The target is a lyase from Escherichia coli, and the sequence shown may be just one domain of it. The site is a largely helical surface where nonpolar I60, I94 and M98 lie among charged and polar residues such as R57, E61, N90 and N97.

Target sequence: MSNTYQKRKASKEYGLYNQCKKLNDDELFRLLDDHNSLKRISSARVLQLRGGQDAVRLVIEFCSDKNYIRRDIGAFILGQIKICKKCEDNVFNILNNMALNDKSACVRATAIESTAQRCKKNPIYSPKIVEQSQITAFDKSTNVRRATAFAISVINDKATIPLLINLLKDPNGDVRNLA

The binder is a 75-residue minibinder that meets this site with a helix, strands and a loop.

Starting binder: DVDKELAALRKKHKNIVFAVVLGEDAKGVKKANVVAMPLGNYATEEDQKELAKDLRKVLRKYGYKVTILSSPPSN

Predicted structure:
């Protein structure tokens, strides 16, 4: 039964993603502001695959927008967008600062997960995620603590064992399960 | 407002993309963390210094303590 529901959801997402792949960058940029979250995510994933200087510029600018929805999708895209090697440190620094400082718990959680995605591609950032997690593992937001457990599991660094133990005792079951 | 002045700086400094992460520390001090990077190879050190000067001026006007992070990767 859950496989059937998952297959239908995946089919809708894949269909919309394939439609987005036919759009030019300007059309995709407009969809990042769509009221429908599935359209925002589908266009975001196409932009992640294409990369390109215009897309990277727009996404970085979204990370500064007053609208947390734009900051959230910007952080999401930065987690996996193709970028030049010269840009890796700066993109990681944007995400790390958003993870620690953004006023929106939603944005902080997305940024945390995106730092982990960058680290999967470039493990040199593992010590910075350990540092980040010393703060975010104790965030008041369940979503931020859940994202921290995800990031810790991705980097698999022995320095995170004390944080992992603390997250295994978290009052929220979803946080404990990801730890 | 700060968003309009930042938009003007994006138009002035087209060779450099930047993100401004606005927040507050535990003591309520307003913080602005800036990450700036050239796209491509067209921004000079002078361009980066001029952007930093403009950003500090704008952000401090609105009460932010400014940190600018720019560490291009070696290689």
């Amino acid at each position: 039964m859950s496989n059937t529901y998952q297959k239908r959801k995946a089919s809708k997402e894949y269909g919309l993603y394939n439609q987005c792949k036919k759009l030019n960058d300007d059309e995709l940029f407009r969809l990042l502001d769509d009221h429908n979250s599935l359209k925002r995510i589908s266009s975001a994933r196409v932009l992640q695959l294409r990369g390109g200087q215009d897309a990277v510029r727009l996404v970085i600018e979204f990370c500064s927008d007053k609208n947390y929805i734009r900051r959230d999708i910007g952080a999401f895209i930065l987690g996996q967008i193709k970028i030049c090697k010269k840009c890796e440190d700066n993109v990681f620094n944007i995400l790390n600062n958003m993870a620690l400082n953004d006023k929106s718990a939603c944005v902080r959680a997305t940024a945390i997960e995106s730092t982990a995605q960058r680290c999967k591609k470039n493990p040199i950032y593992s010590p910075k995620i350990v540092e980040q997690s010393q703060i975010t593992a104790f965030d008041k937001s369940t979503n931020v603590r859940r994202a921290t457990a995800f990031a810790i599991s991705v980097i698999n660094d022995k320095a995170t064992i004390p944080l992992l133990i603390n997250l295994l005792k978290d009052p929220n079951g979803d946080v404990r399960n990801l730890a | 407002d700060v968003d309009k002045e930042l938009a003007a700086l994006r138009k002035k400094h087209k060779n450099i993309v930047f993100a401004v992460v606005l927040g507050e520390d535990a003591k309520g001090v307003k913080k602005a963390n800036v990450v700036a990077m050239p796209l491509g190879n067209y921004a000079t050190e002078e361009d980066q210094k001029e952007l930093a000067k403009d950003l500090r001026k704008v952000l401090r006007k609105y009460g932010y303590k400014v940190t600018i992070l720019s560490s291009p990767p070696s290689n």

All structures and binding effects here are inferred by computation, not observed. Each step makes one mutation in the binder and compares it with the parent sequence, the best design so far.

## Step 1: V21→N

Q: Binder V21, on the first strand, rests against target N97 and M98. After V21→N, how well does the binder bind?

A: About as well as before, the prediction says, so the parent sequence stays. Asparagine only grazes target N97, N101 and D102, while binder D3 gains a salt bridge to target K66. The loss and gain may offset each other.

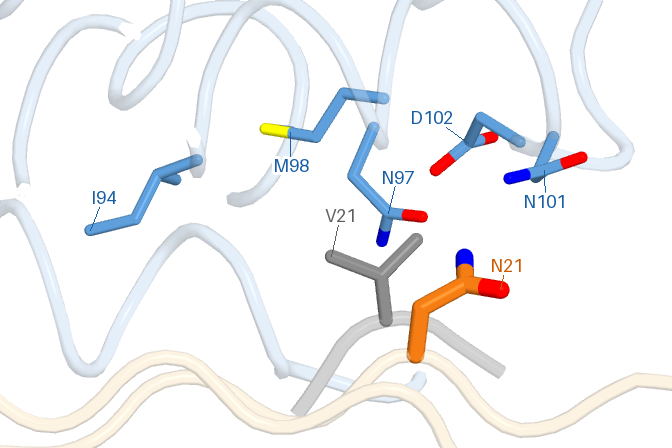
V21→N near target N97, M98 and N101, with the old side chain gray, the new one orange and target residues blue. Each close-up shows one of several predicted models, with close polar atoms joined by dashes; some don't hold up in repeat predictions, and the text doesn't count them.

## Step 2: L39→R

Q: Binder L39 sits in a loop against target R57. Is binding predicted to survive L39→R intact?

A: No, it weakens sharply, and no reliable bound structure emerges. Placing a positive charge beside the target's arginine probably causes repulsion.

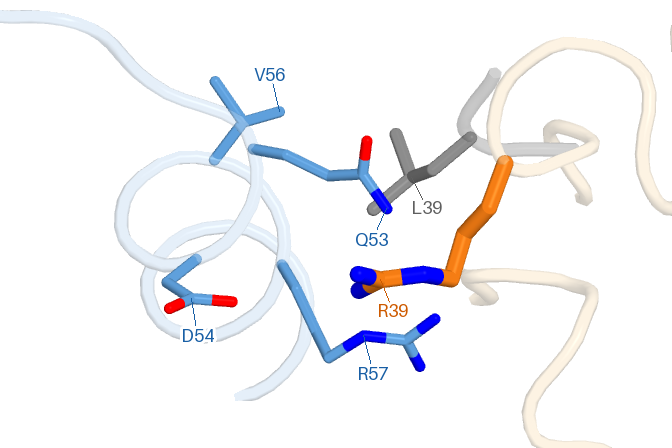
L39→R laid onto the parent's pose, near target Q53, V56 and R57.

## Step 3: R10→K

Q: Binder R10, in the first helix, lies against target E61 and hydrogen-bonds to target S64. Is R10→K worth making?

A: Probably not; binding is predicted to fall steeply, leaving the binder's placement uncertain. Lysine keeps the charge, which suggests that arginine's reach and broad hydrogen-bonding tip also matter.

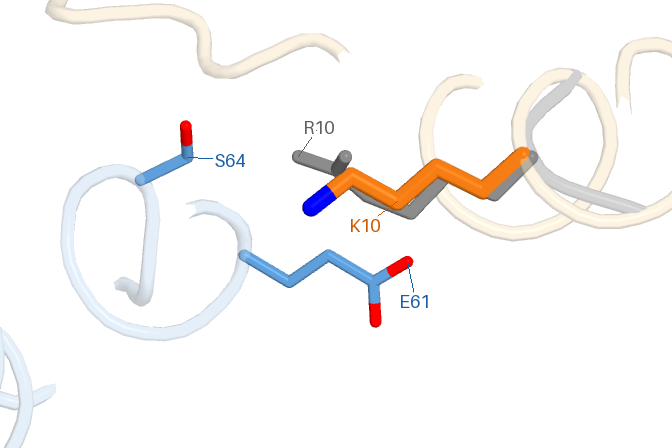
R10→K laid onto the parent's pose, near target E61 and S64.

## Step 4: R10→E

Q: How would you characterise the effect of R10→E, at that same contact with target E61 and S64?

A: Strongly unfavourable: predicted binding suffers, again without a dependable pose. Glutamate may repel target E61, but since lysine also fares badly, losing arginine itself is the likelier shared cause.

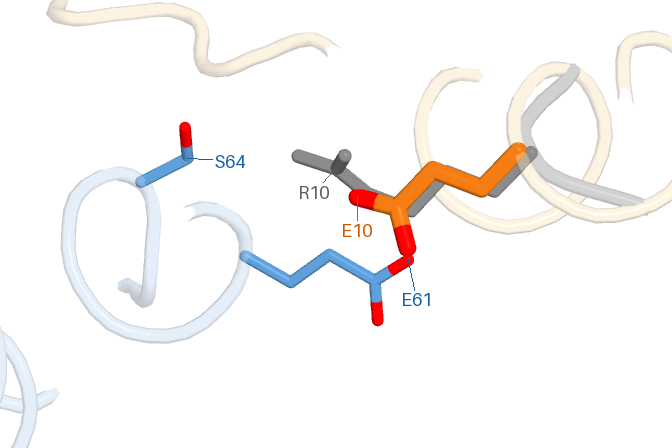
R10→E laid onto the parent's pose, near target E61 and S64.

## Step 5: G23→S

Q: Binder G23, on the first strand, just brushes target N101. How well does the binder bind after G23→S?

A: Probably better than before, by the prediction, and this becomes the parent sequence. Serine settles against target N101, although binder N33 loses its hydrogen bond to target N97. A small polar side chain plausibly fills space that glycine leaves empty.

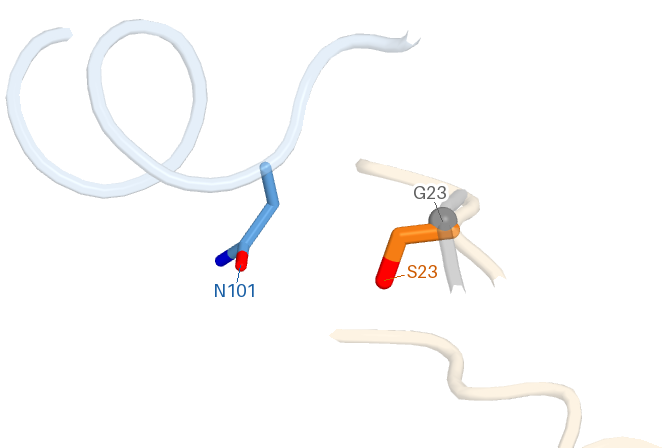
G23→S beside target N101.

## Step 6: L39→E

Q: In the new parent sequence, binder L39 leans on target Q53 and R57. Does modelled binding come through L39→E intact?

A: No, it weakens. Glutamate skims target Q53 and forms no salt bridge with target R57. Hydrogen bonds gained from binder N33 to target N97 and from binder A36's backbone to target N90 do not compensate. With both charges faring poorly, this position seems to need uncharged packing.

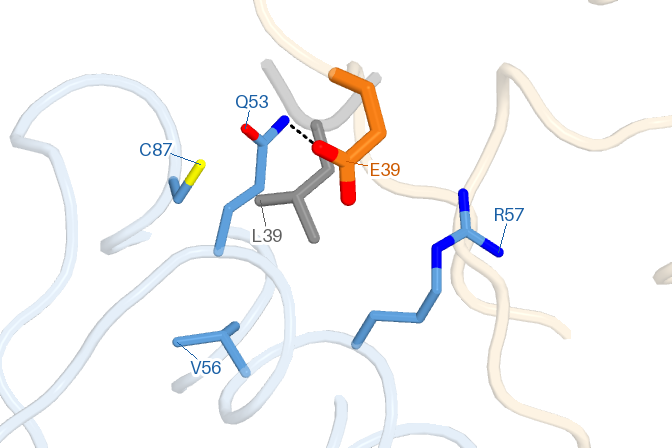
L39→E near target Q53, V56, R57 and C87.

## Step 7: S70→Y

Q: Binder S70, on the third strand, has only faint contact with target N90. Is S70→Y worthwhile?

A: Probably not; a drop in binding is expected. Tyrosine comes into no fuller contact with target N90. Binder S71 gains a hydrogen bond to that residue, but binder S23 loses its packing against target N101, which may explain the decline.

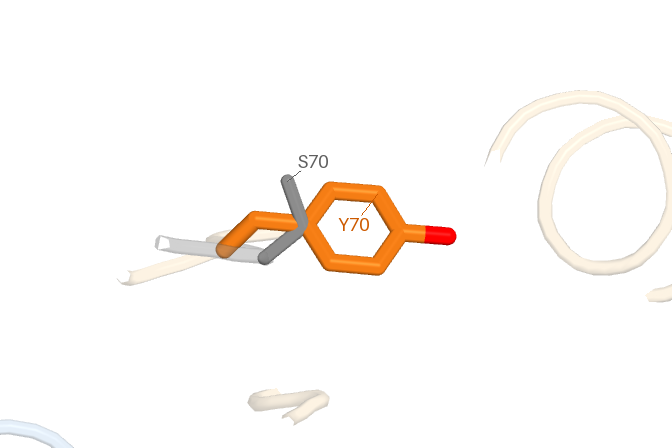
S70→Y, with no target residue close enough to be drawn.

## Step 8: D3→V

Q: Binder D3, in the first helix, lies against target K66. What effect does D3→V have on binding?

A: A very unfavourable one: computed binding falls heavily. Valine hardly reaches target K66 and cannot offer the negative charge that likely draws this lysine to the helix.

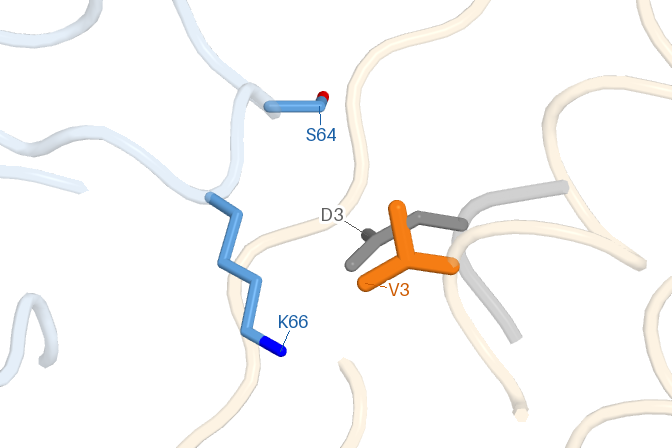
D3→V near target S64 and K66.

## Step 9: V21→F

Q: Binder V21 still contacts target N97 and M98. After V21→F, how does the binder fare?

A: Predicted binding is about the same, and the parent sequence stands. The ring keeps those contacts and adds target C63, S64 and I94. Salt bridges form from binder D3 and R10 to target K66 and E61, respectively. However, binder R10 loses its hydrogen bond to target S64, and binder A19 no longer packs against target I94. The extra bulk seems to trade some contacts for others.

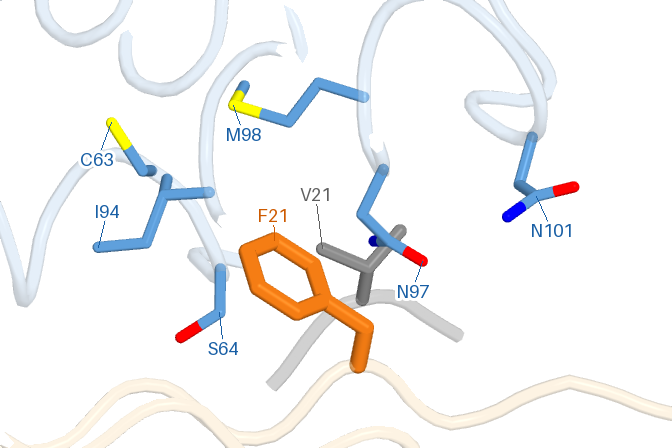
V21→F among target C63, S64, I94, N97 and M98.

## Step 10: L69→K

Q: Binder L69, on the third strand, rests on target N93. Is binding expected to withstand L69→K?

A: Yes, essentially intact, though with no gain to carry forward. Lysine makes only glancing contact with target N93, while binder S71 gains a hydrogen bond to target N90. The leucine contact appears dispensable.

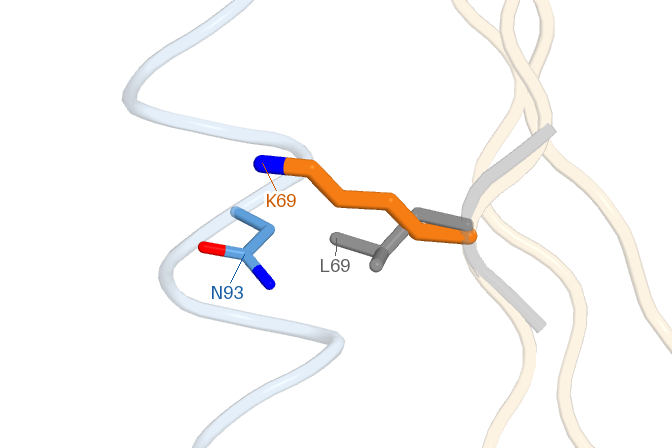
L69→K beside target N93.

## Step 11: V21→N

Q: The parent sequence now carries S23, with binder V21 against target N97 and M98. Is V21→N worth making here?

A: Probably, yes. A gain in binding is predicted, and the mutation joins the parent sequence. Asparagine gives up target M98 but now packs against target N97, a suitably polar neighbour. The same mutation is neutral in step 1, so nearby binder S23 may help seat it, though the contacts do not fully explain the gain.

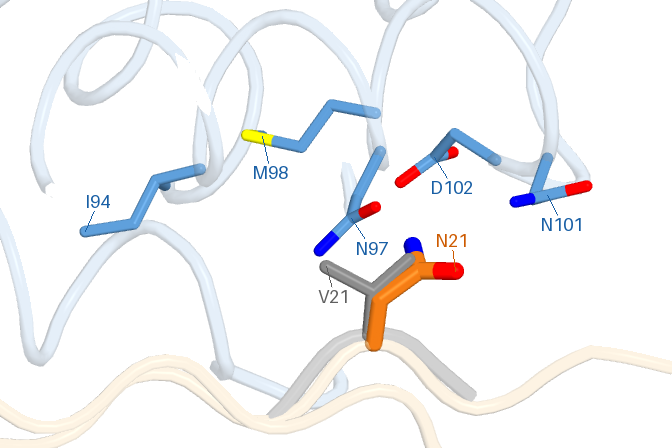
V21→N near target N97, M98 and N101.

## Step 12: L39→Y

Q: Binder L39 now packs against target R57 alone. How would you describe the effect of L39→Y?

A: Favourable: modelled binding improves, and the mutation is kept. Tyrosine nestles among target Q53, V56, R57, I83, C84 and C87. Its backbone hydrogen-bonds to target R57, while its side chain hydrogen-bonds to the backbone of target C84. Binder V17 also reaches target E61, though binder K14's backbone loses its hydrogen bond to target R57. A large, uncharged ring with a polar tip apparently fills this pocket better than leucine, arginine or glutamate.

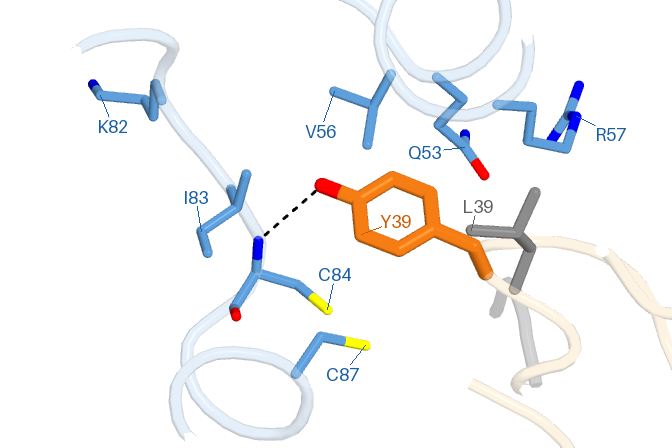
L39→Y among target Q53, V56, R57, I83, C84 and C87.

## Step 13: F18→Y

Q: Binder F18, on the first strand, lightly touches target I60, E61 and S64. After F18→Y, how well does the binder bind?

A: Less well than before, according to the prediction. Tyrosine remains marginal, grazing target I60 and S64. Some contacts appear elsewhere, including binder P38 against target K86, but binder V17, N21 and Y39 lose interactions with target E61, N97 and R57, respectively. The added hydroxyl may shift how the strand sits.

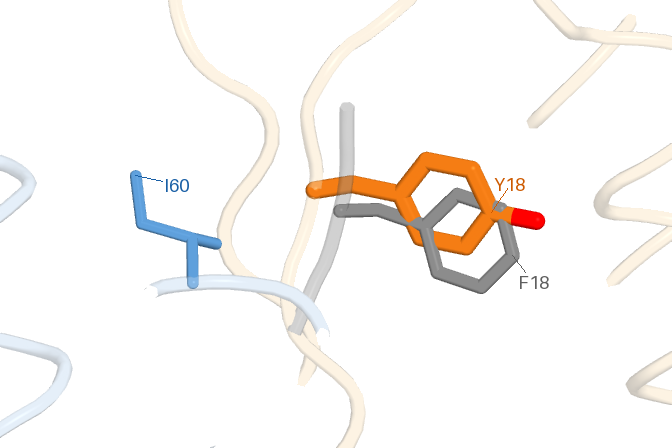
F18→Y near target I60.

## Step 14: A19→N

Q: Binder A19, on the first strand, sits against target I94. Does predicted binding survive A19→N?

A: No, it weakens greatly, and no trustworthy complex is found. A larger, polar side chain probably fits badly in the tight space beside the target's isoleucine.

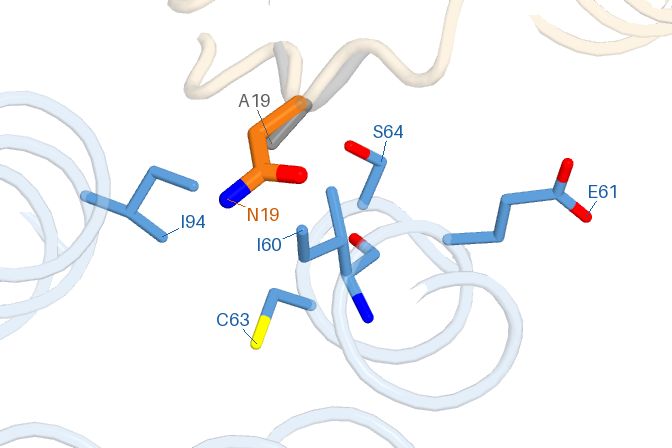
A19→N laid onto the parent's pose, near target I60, S64 and I94.

## Step 15: V35→A

Q: Binder V35, on the second strand, contacts target N90 and I94. Is V35→A worth it?

A: Probably not; a large loss of binding is computed, and the pose becomes unreliable. Removing valine's branches likely leaves a gap in the nonpolar packing over target I94.

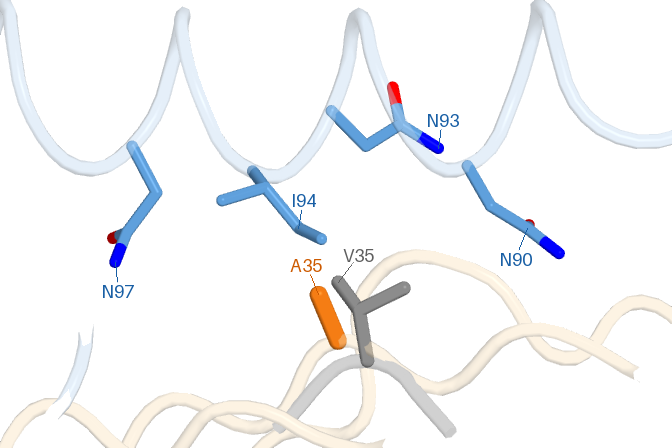
V35→A near target N90, N93, I94 and N97.

## Step 16: N33→S

Q: Binder N33, on the second strand, lies against target N97. How would you characterise N33→S?

A: Strongly unfavourable: predicted binding suffers, with no convincing bound arrangement. Serine is polar too, but may be too short to preserve the contact with target N97.

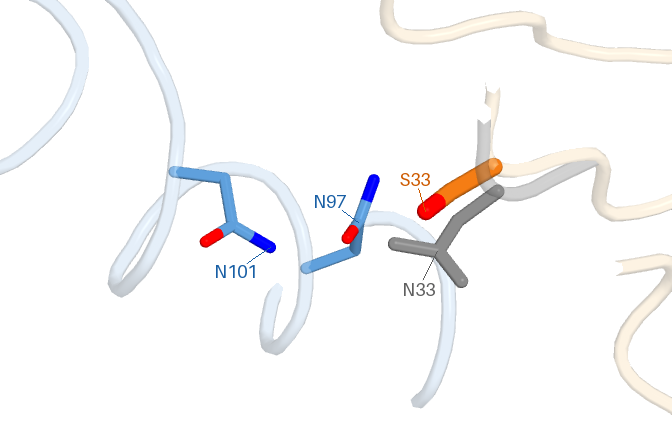
N33→S near target N97 and N101.

## What this target wants

The best design comes from step 12 and carries V21→N/G23→S/L39→Y. It is predicted to bind far better than the starting binder, and its interface is modelled with confidence.

Final binder: DVDKELAALRKKHKNIVFAVNLSEDAKGVKKANVVAMPYGNYATEEDQKELAKDLRKVLRKYGYKVTILSSPPSN

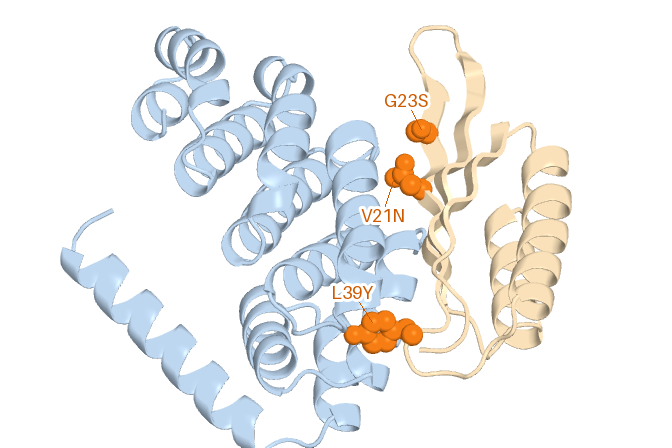
The final complex, with the target pale blue, the binder pale orange and the side chains that differ from the start as orange spheres.

The predictions favor a snug nonpolar centre, with small binder A19 and branched binder V35 against target I94. Binder V17 and M37 cover target I60, although neither is varied here. Tyrosine is preferred at binder position 39, where it can fill the pocket between target R57 and C84 and hydrogen-bond within it.

Around that centre, they favor specific polar partners: binder D3 facing target K66, binder R10 facing target E61 and S64, binder N21 and N33 against target N97, and binder S23 against target N101. The benefit of N21 appears only with S23 present.

On the binder, the predictions argue against either charge at position 39, lysine or glutamate at 10, valine at 3, polar bulk at 19, shorter side chains at 33 or 35, and tyrosine at the marginal positions 18 and 70.